User: How does this 84-residue minibinder sit on its target, a phasin domain-containing protein from Sinorhizobium?

Starting design: SIVAAAMEGASPEEREEIEELKEEALELIEEGRERFLDSARRRERMLRLYREAFERAASLPGGPPHARVNVEGHDIFVPNPRAQ

Target: MTKNAEKSLEPLENPFFSHSKAINPHAFEAQKLVDSIFESTTTAGIELTLKTITALQANAEANFSQLQALLEADSPSQVVELQSAFVRKRVDASVDQIRESQALTSKVLVDVSNSFKDFFKQFLAESKAA

In silico complex, binder last:
Amino acid sequence: MTKNAEKSLEPLENPFFSHSKAINPHAFEAQKLVDSIFESTTTAGIELTLKTITALQANAEANFSQLQALLEADSPSQVVELQSAFVRKRVDASVDQIRESQALTSKVLVDVSNSFKDFFKQFLAESKAA
Amino acid sequence: SIVAAAMEGASPEEREEIEELKEEALELIEEGRERFLDSARRRERMLRLYREAFERAASLPGGPPHARVNVEGHDIFVPNPRAQ
Repeated sequence: MTKNAEKSLEPLENPFFSHSKAINPHAFEAQKLVDSIFESTTTAGIELTLKTITALQANAEANFSQLQALLEADSPSQVVELQSAFVRKRVDASVDQIRESQALTSKVLVDVSNSFKDFFKQFLAESKAA
Repeated sequence: SIVAAAMEGASPEEREEIEELKEEALELIEEGRERFLDSARRRERMLRLYREAFERAASLPGGPPHARVNVEGHDIFVPNPRAQ
């Protein structure tokens, strides 16, 4: 029985859920926090891995195309041009791949922060009500 | 290129041999590209199936800590983020 019997349960007819809540009012909120963080981080891990596979595919395709172009080149000056363009394209692609990973990481941090904010709001609300 | 440099000063017979080697190298590059990209696409597909299985498990609160979810004919084992 909590101090505020009118809000607490004791349980009375089907008291399992009510009794659990009265004894451990914050355990339910803590479990929700853990579940939310686990889901957010697992989802982000899957998405990051998919982005990594996509980046590897694009990089491999660029590498194979470059090898083909170098074999077909007619002059040393064409080789220099092909290699210079390739390096610039690879740098630009790497910047884009990093930017995408940073955006995903930022989203995960925001989602986790929001889970903590929701937990503390519920924790404080239940502490006041009790 | 290596091919262009090799052809300078080459006899007609040597040039023909160099062209055959170039064509063989191009075929090997294309075969490697296809094998690598096919493998990467298969890995990507399996990870997408895992994502679907995880999302299905996450939509059903209260289940066991791990679930077997069949997605497109594959039995996929995922942790259940909503296990009790």

Advisor: Its second helix lies along a helical stretch of the target. At one end, binder L26, I29 and F36 cover a patch including target F64, L67 and L71, while binder R33 forms a salt bridge with target E61. Farther along, binder L47, Y50, R51 and F54 gather around target I46, with R51 pairing with target E47. The binder's tail reaches target F38 and E39. Every structure and outcome here is predicted, and none comes from measurement.

User: What happens with F36→M, A40→S and R43→L?

Advisor: This mutant is a poorer predicted binder, so the starting design remains the parent, the best design so far. Binder M36 keeps the phenylalanine's contacts with target A60 and F64, binder S40 and E44 gain hydrogen bonds to target Q57, and L43 rests against target I53, which the arginine only grazes. These apparent gains do not explain the decline.

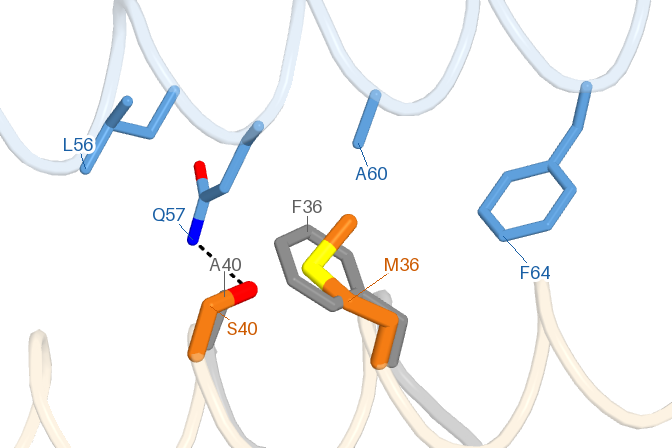
Binder F36→M and A40→S beside target L56, Q57, A60 and F64, with old side chains gray, new ones orange and target residues blue. Each close-up shows one of several predicted models, with close polar atoms joined by dashes; the text follows the consensus of the predictions, so the two can differ.

User: How about V3→E, R33→A and E44→R?

Advisor: They make a far poorer predicted binder, with no reliable placement on the target. In the parent, V3 and E44 make only glancing contact, but R33 lies against target F64, pairs with target E61 and hydrogen-bonds to target Q68. Alanine lacks the reach and charge for that, which makes it a plausible cause, though the substitutions are not separated.

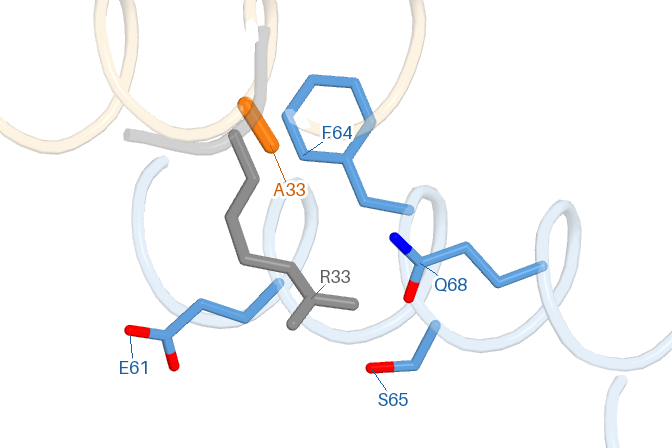
Binder R33→A with target E61, F64, S65 and Q68.

User: And A4→R, I29→V and Y50→S?

Advisor: Again the result is a much poorer predicted binder, and its position is uncertain. The parent's A4 brushes target A73 and D74, its I29 meets target F64 and L67, and its Y50 covers target I46. Shortening the latter side chains may leave hydrophobic surface uncovered, but the new arginine could also contribute.

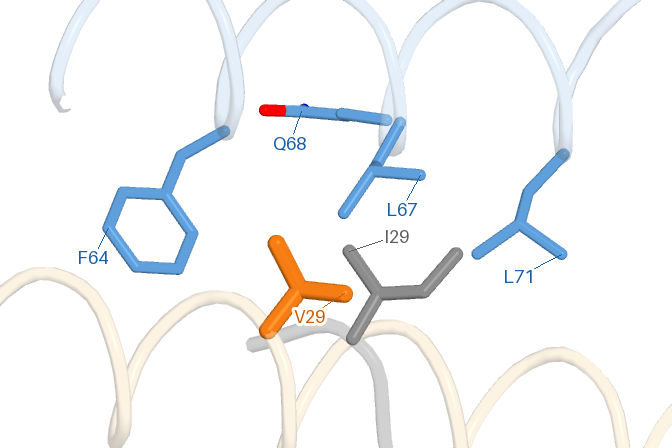
Binder I29→V near target F64, L67, Q68 and L71.

User: What do R43→K, F54→G and P81→V give?

Advisor: A far poorer predicted binder, without a dependable pose. In the parent, F54 lies across target E39, T42 and I46, P81 meets target F38 and E39, and R43 skims target I53. Glycine removes the ring and tends to destabilize helices, so it is a reasonable suspect, although the blame may be shared.

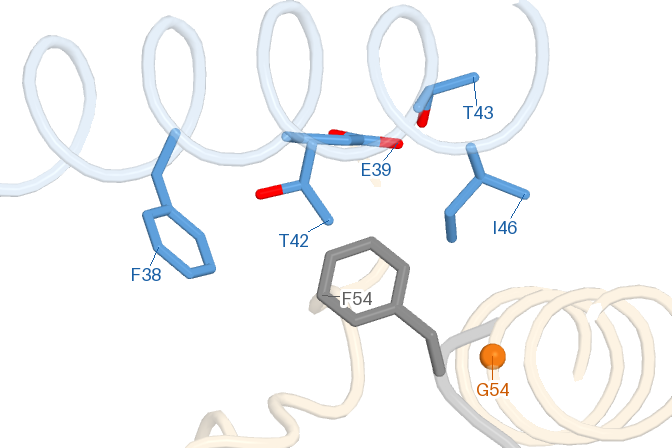
Binder F54→G with target F38, E39, T42, T43 and I46.

User: How does the mutant with A40→M, E44→S and R51→Y fare?

Advisor: It is a poorer predicted binder. Binder M40 adds contact with target I53, binder R48 settles against target L50, and S44 stays peripheral. Binder Y51 meets target T43 and I46 but gives up the arginine's contact with target L50 and salt bridge to target E47. Losing that charge pair may outweigh the added packing.

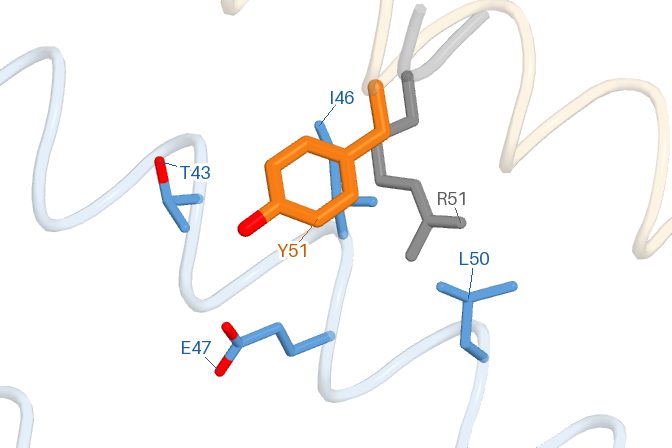
Binder R51→Y beside target T43, I46, E47 and L50.

User: What about A4→Y alone?

Advisor: This one is a better predicted binder and becomes the parent. Where alanine hardly reaches target A73 and D74, tyrosine lies against target D74, S75 and P76, where a loop leads into a helix. Binder S1 loses its hydrogen bond to the backbone of target A73, but the ring's broader coverage apparently more than compensates.

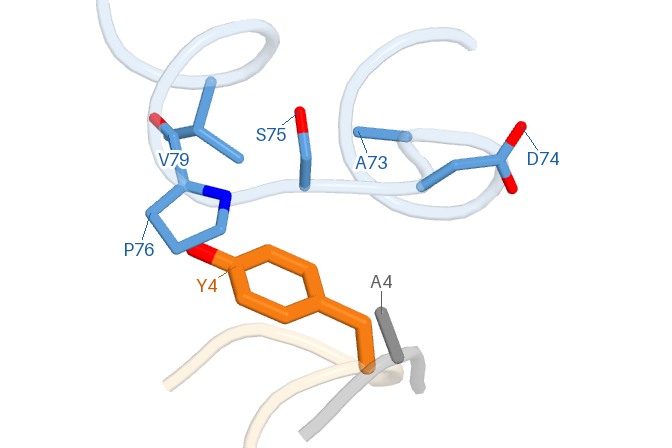
Binder A4→Y with target A73, D74, S75, P76 and V79.

User: On that parent, what comes of F36→S, A40→N and L47→M?

Advisor: Together they give a better predicted binder, and all are carried forward. Binder S36 gives up the ring's contacts with target L56 and A60, still touches target F64, and hydrogen-bonds to target Q57. Binder N40 reaches target I53 as well as Q57, while M47 keeps the leucine's partners, target I46, T49 and L50. Binder R33 also gains a hydrogen bond to target S65. Polar side chains may suit the glutamine's surroundings, but no single substitution can take the credit.

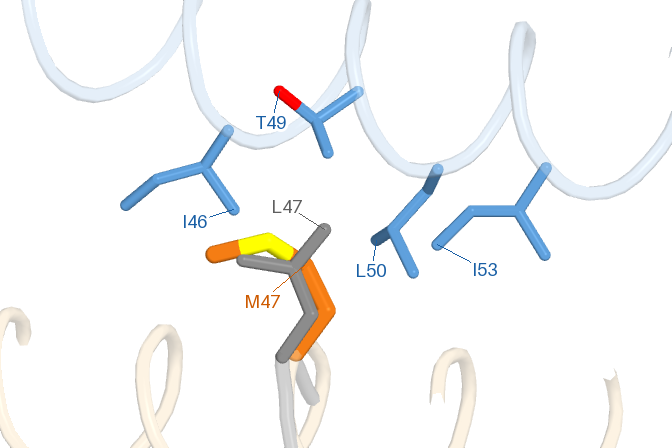
Binder L47→M, with the old binder laid onto the new pose, beside target I46, T49, L50 and I53.

User: And M7→K, R43→D and A67→V?

Advisor: The mutant is a better predicted binder and takes over as parent. Binder positions 7 and 67 have no lasting target contact before or after, and D43 only grazes target I53, as the arginine does. Binder N40 even loses its packing against that isoleucine. The contacts leave this gain unexplained.

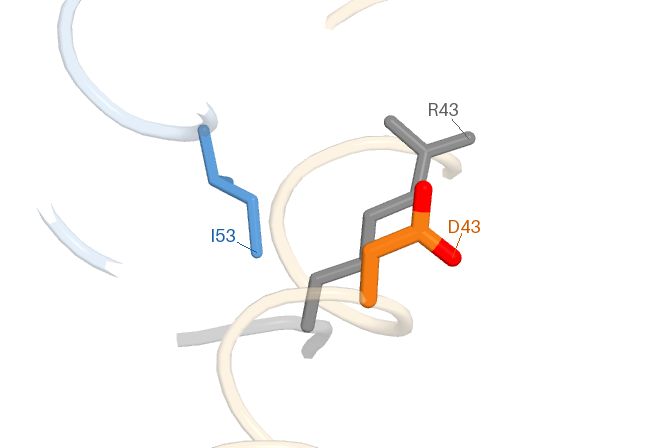
Binder R43→D near target I53.

User: What is the effect of I29→Y, R48→L and P64→Q?

Advisor: They yield a much poorer predicted binder, and the pose shifts. Binder Y29 keeps the isoleucine's partners, adds target Q68 and hydrogen-bonds to the backbone of target F64 and S65, while binder L48 closes on target L50. However, binder R33 loses its packing with target E61 and its bond to target S65, binder S36 loses its bond to target Q57, and binder Q64 lacks the proline's contact with target L9. Perhaps the bulky tyrosine gains its contacts by displacing its neighbors.

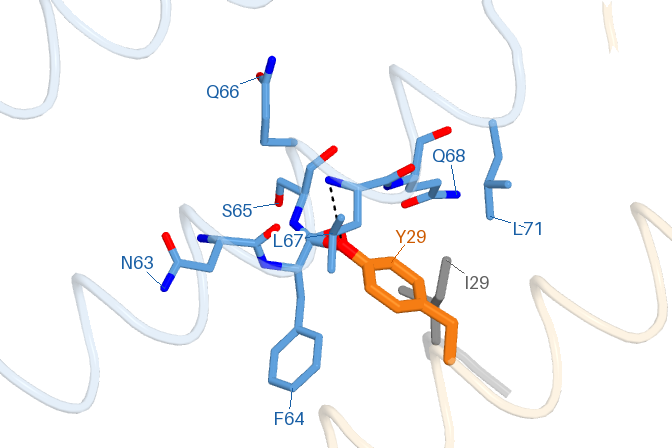
Binder I29→Y with target residues N63 through Q68 and L71.

User: Does A83→F change anything?

Advisor: It is about as good a predicted binder as the parent, which stays. The alanine has no persistent target contact, and phenylalanine merely brushes target Q31. Binder F54 picks up contact with target F38, without evident benefit.

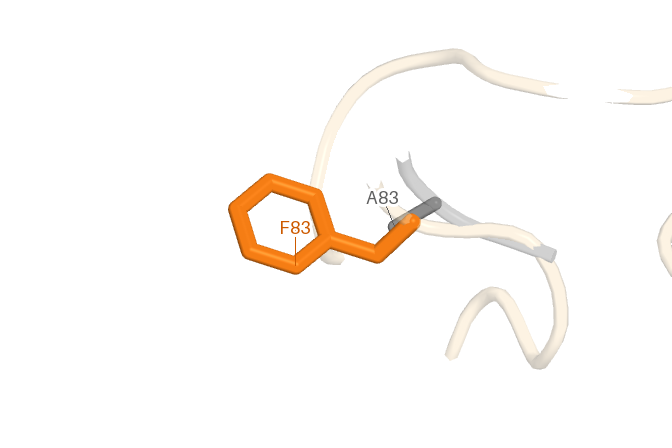
Binder A83→F, with the old binder laid onto the new pose and no target residue close enough to draw.

User: What about R68→Q in the binder's first strand?

Advisor: The mutant is a comparable predicted binder and is not kept. Neither side chain holds a steady contact with the target, so this charge seems to matter little to the interface.

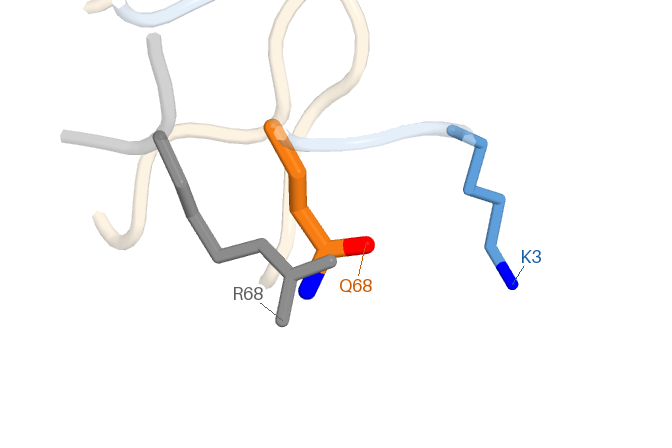
Binder R68→Q with target K3.

User: How do R51→E, P64→A and P81→A turn out?

Advisor: A far poorer predicted binder results. Binder E51 still meets target I46 but loses target L50 and the salt bridge, placing a negative charge near target E47. Binder A64 lets go of target L9, while A81 retains target F38. New packing by binder D43, R48 and F54 does not rescue the mutant. Charge repulsion is a plausible cause, though it is not isolated here.

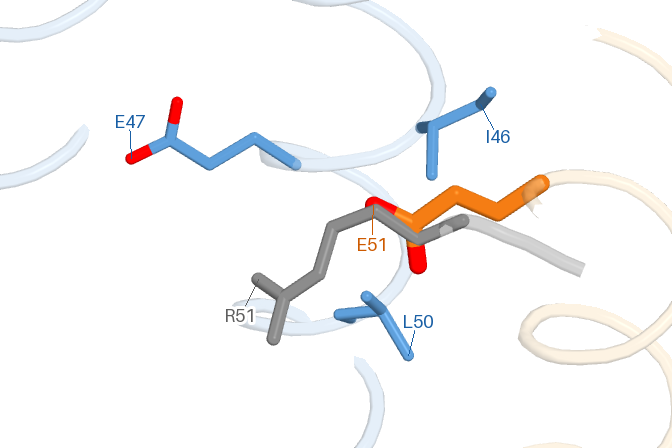
Binder R51→E beside target I46, E47 and L50.

User: And R51→I by itself?

Advisor: That alone makes a far poorer predicted binder. Isoleucine keeps contact with target I46 but neither reaches target L50 nor pairs with target E47. The losses spread: binder Y50 leaves target I46, binder F54 leaves target E39, and binder N40 loses the hydrogen bond it makes in the parent to the backbone of target I53. Together with the tyrosine and glutamate mutants, this suggests that the site needs both arginine's long stem and its positive tip.

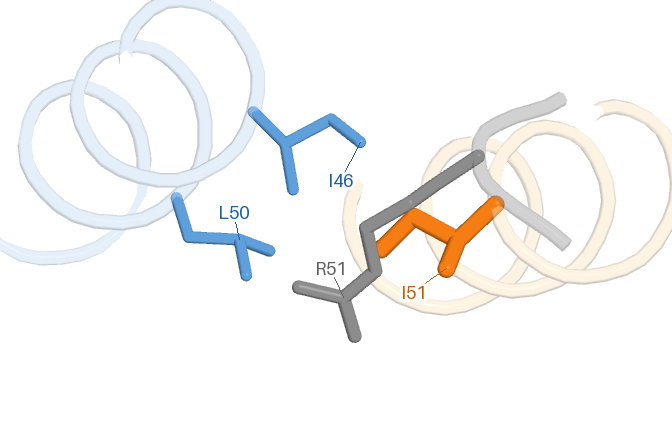
Binder R51→I, with the old binder laid onto the new pose, near target I46 and L50.

User: What does E44→D do?

Advisor: It leaves an essentially equal predicted binder, so the parent keeps E44. Both acids only skim target L50 and I53, which may be why shortening the side chain matters so little. Binder R48 gains contact with target L50 to no clear effect.

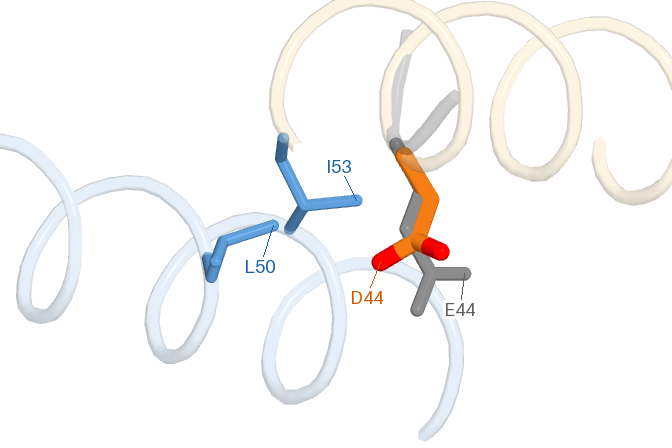
Binder E44→D near target L50 and I53.

User: How about Y50→L, N70→W and Q84→V?

Advisor: This combination is a much poorer predicted binder. The leucine scarcely reaches target I46, which the tyrosine covers, and binder F54 loses that residue too. Binder D43 gains packing with target I53, but N40 loses its backbone hydrogen bond there. Binder positions 70 and 84 make no stable target contact either way, so uncovering target I46 is the likeliest explanation, though effects on the binder's fold remain possible.

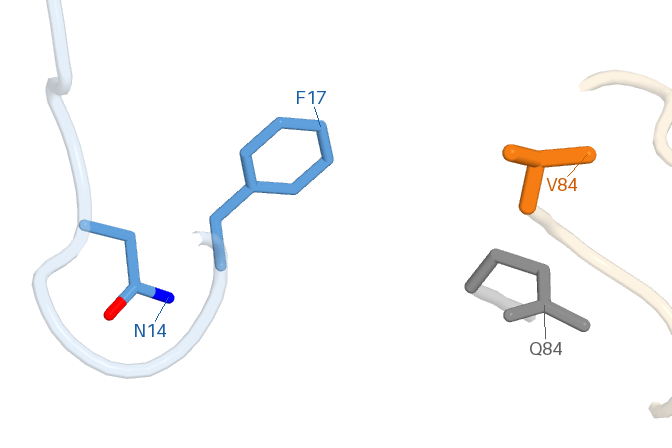
Binder Q84→V with target N14 and F17.

User: What happens with R33→Y?

Advisor: Tyrosine makes it a poorer predicted binder. The ring still lies against target E61 and F64, but the salt bridge and the hydrogen bonds to target S65 and Q68 disappear. Although binder I29 gains target Q68, binder S36 loses target Q57 and F64, and N40 loses its bond to target I53. Packing alone apparently cannot replace arginine's polar network.

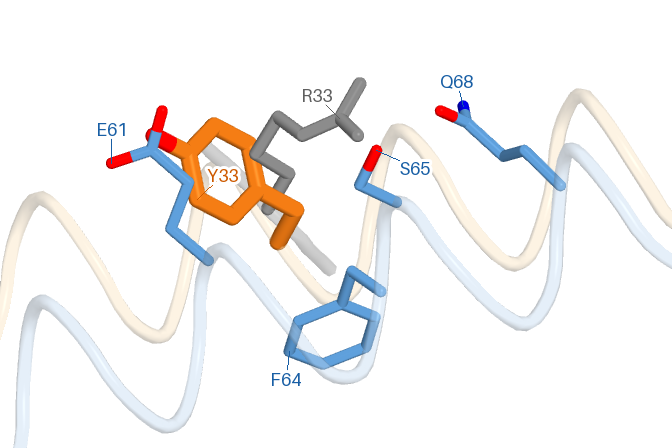
Binder R33→Y beside target E61, F64, S65 and Q68.

User: And R33→M?

Advisor: The mutant is a far poorer predicted binder, with no trustworthy pose to inspect. Methionine resembles arginine's flexible stem but lacks the charged group that engages target E61, S65 and Q68. That loss probably matters, and tyrosine may fare less badly because its ring offers more packing surface.

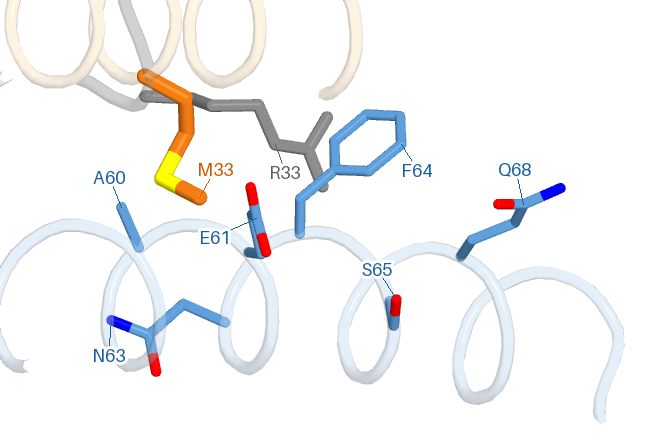
Binder R33→M with target A60, E61, N63, F64, S65 and Q68.

User: What about R33→W, L37→W and G63→R?

Advisor: They produce a much poorer predicted binder that cannot be placed reliably. In the parent, L37 rests against target Q57 and G63 makes no regular contact. Removing the salt bridge of binder R33 fits the other results at that position, and tryptophans a helical turn apart may also crowd the interface.

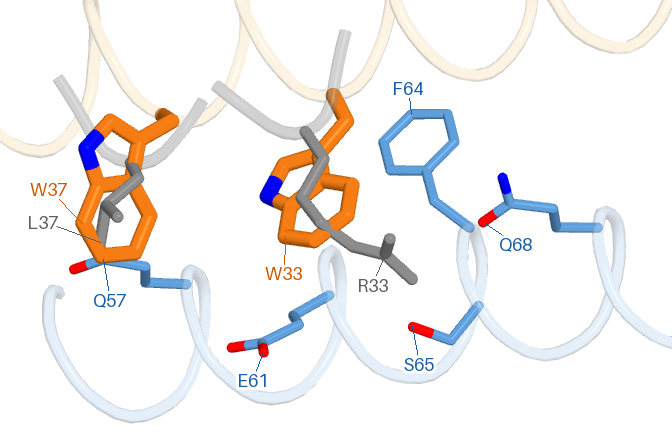
Binder R33→W and L37→W with target Q57, E61, F64, S65 and Q68.

User: Which design is best overall?

Advisor: The parent carrying A4→Y, M7→K, F36→S, A40→N, R43→D, L47→M and A67→V. It is a far better predicted binder than the starting design, and its interface is modelled with confidence.

Final design: SIVYAAKEGASPEEREEIEELKEEALELIEEGRERSLDSNRRDERMMRLYREAFERAASLPGGPPHVRVNVEGHDIFVPNPRAQ

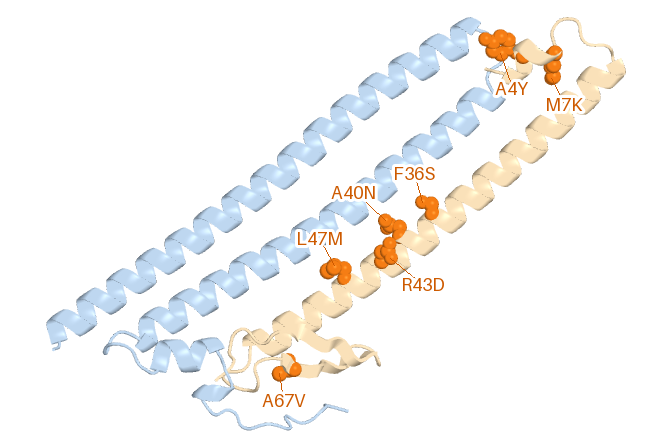
The whole final complex, with the target pale blue, the binder pale orange and side chains that differ from the start as orange spheres.

User: What does this target want from a binder?

Advisor: The predictions favor a helix that covers the target's hydrophobic residues and pairs with the glutamates beside them. Arginine does both at binder position 33, against target F64 and E61, and at position 51, against target I46, L50 and E47. Single substitutions support both arginines, as well as tyrosine at binder position 4, which extends the interface over target D74, S75, P76 and V79.

With less certainty, because the evidence comes from combined substitutions, they favor aromatic Y50 and F54 and hydrophobic M47 around target I46, isoleucine at binder position 29, and polar S36 and N40 by target Q57. The substitutions tried alone at binder positions 44, 68 and 83 make little difference. The predictions argue against neutralizing or reversing either key arginine's charge, shrinking the aromatics over target I46, or adding bulk near target F64 at the expense of existing hydrogen bonds.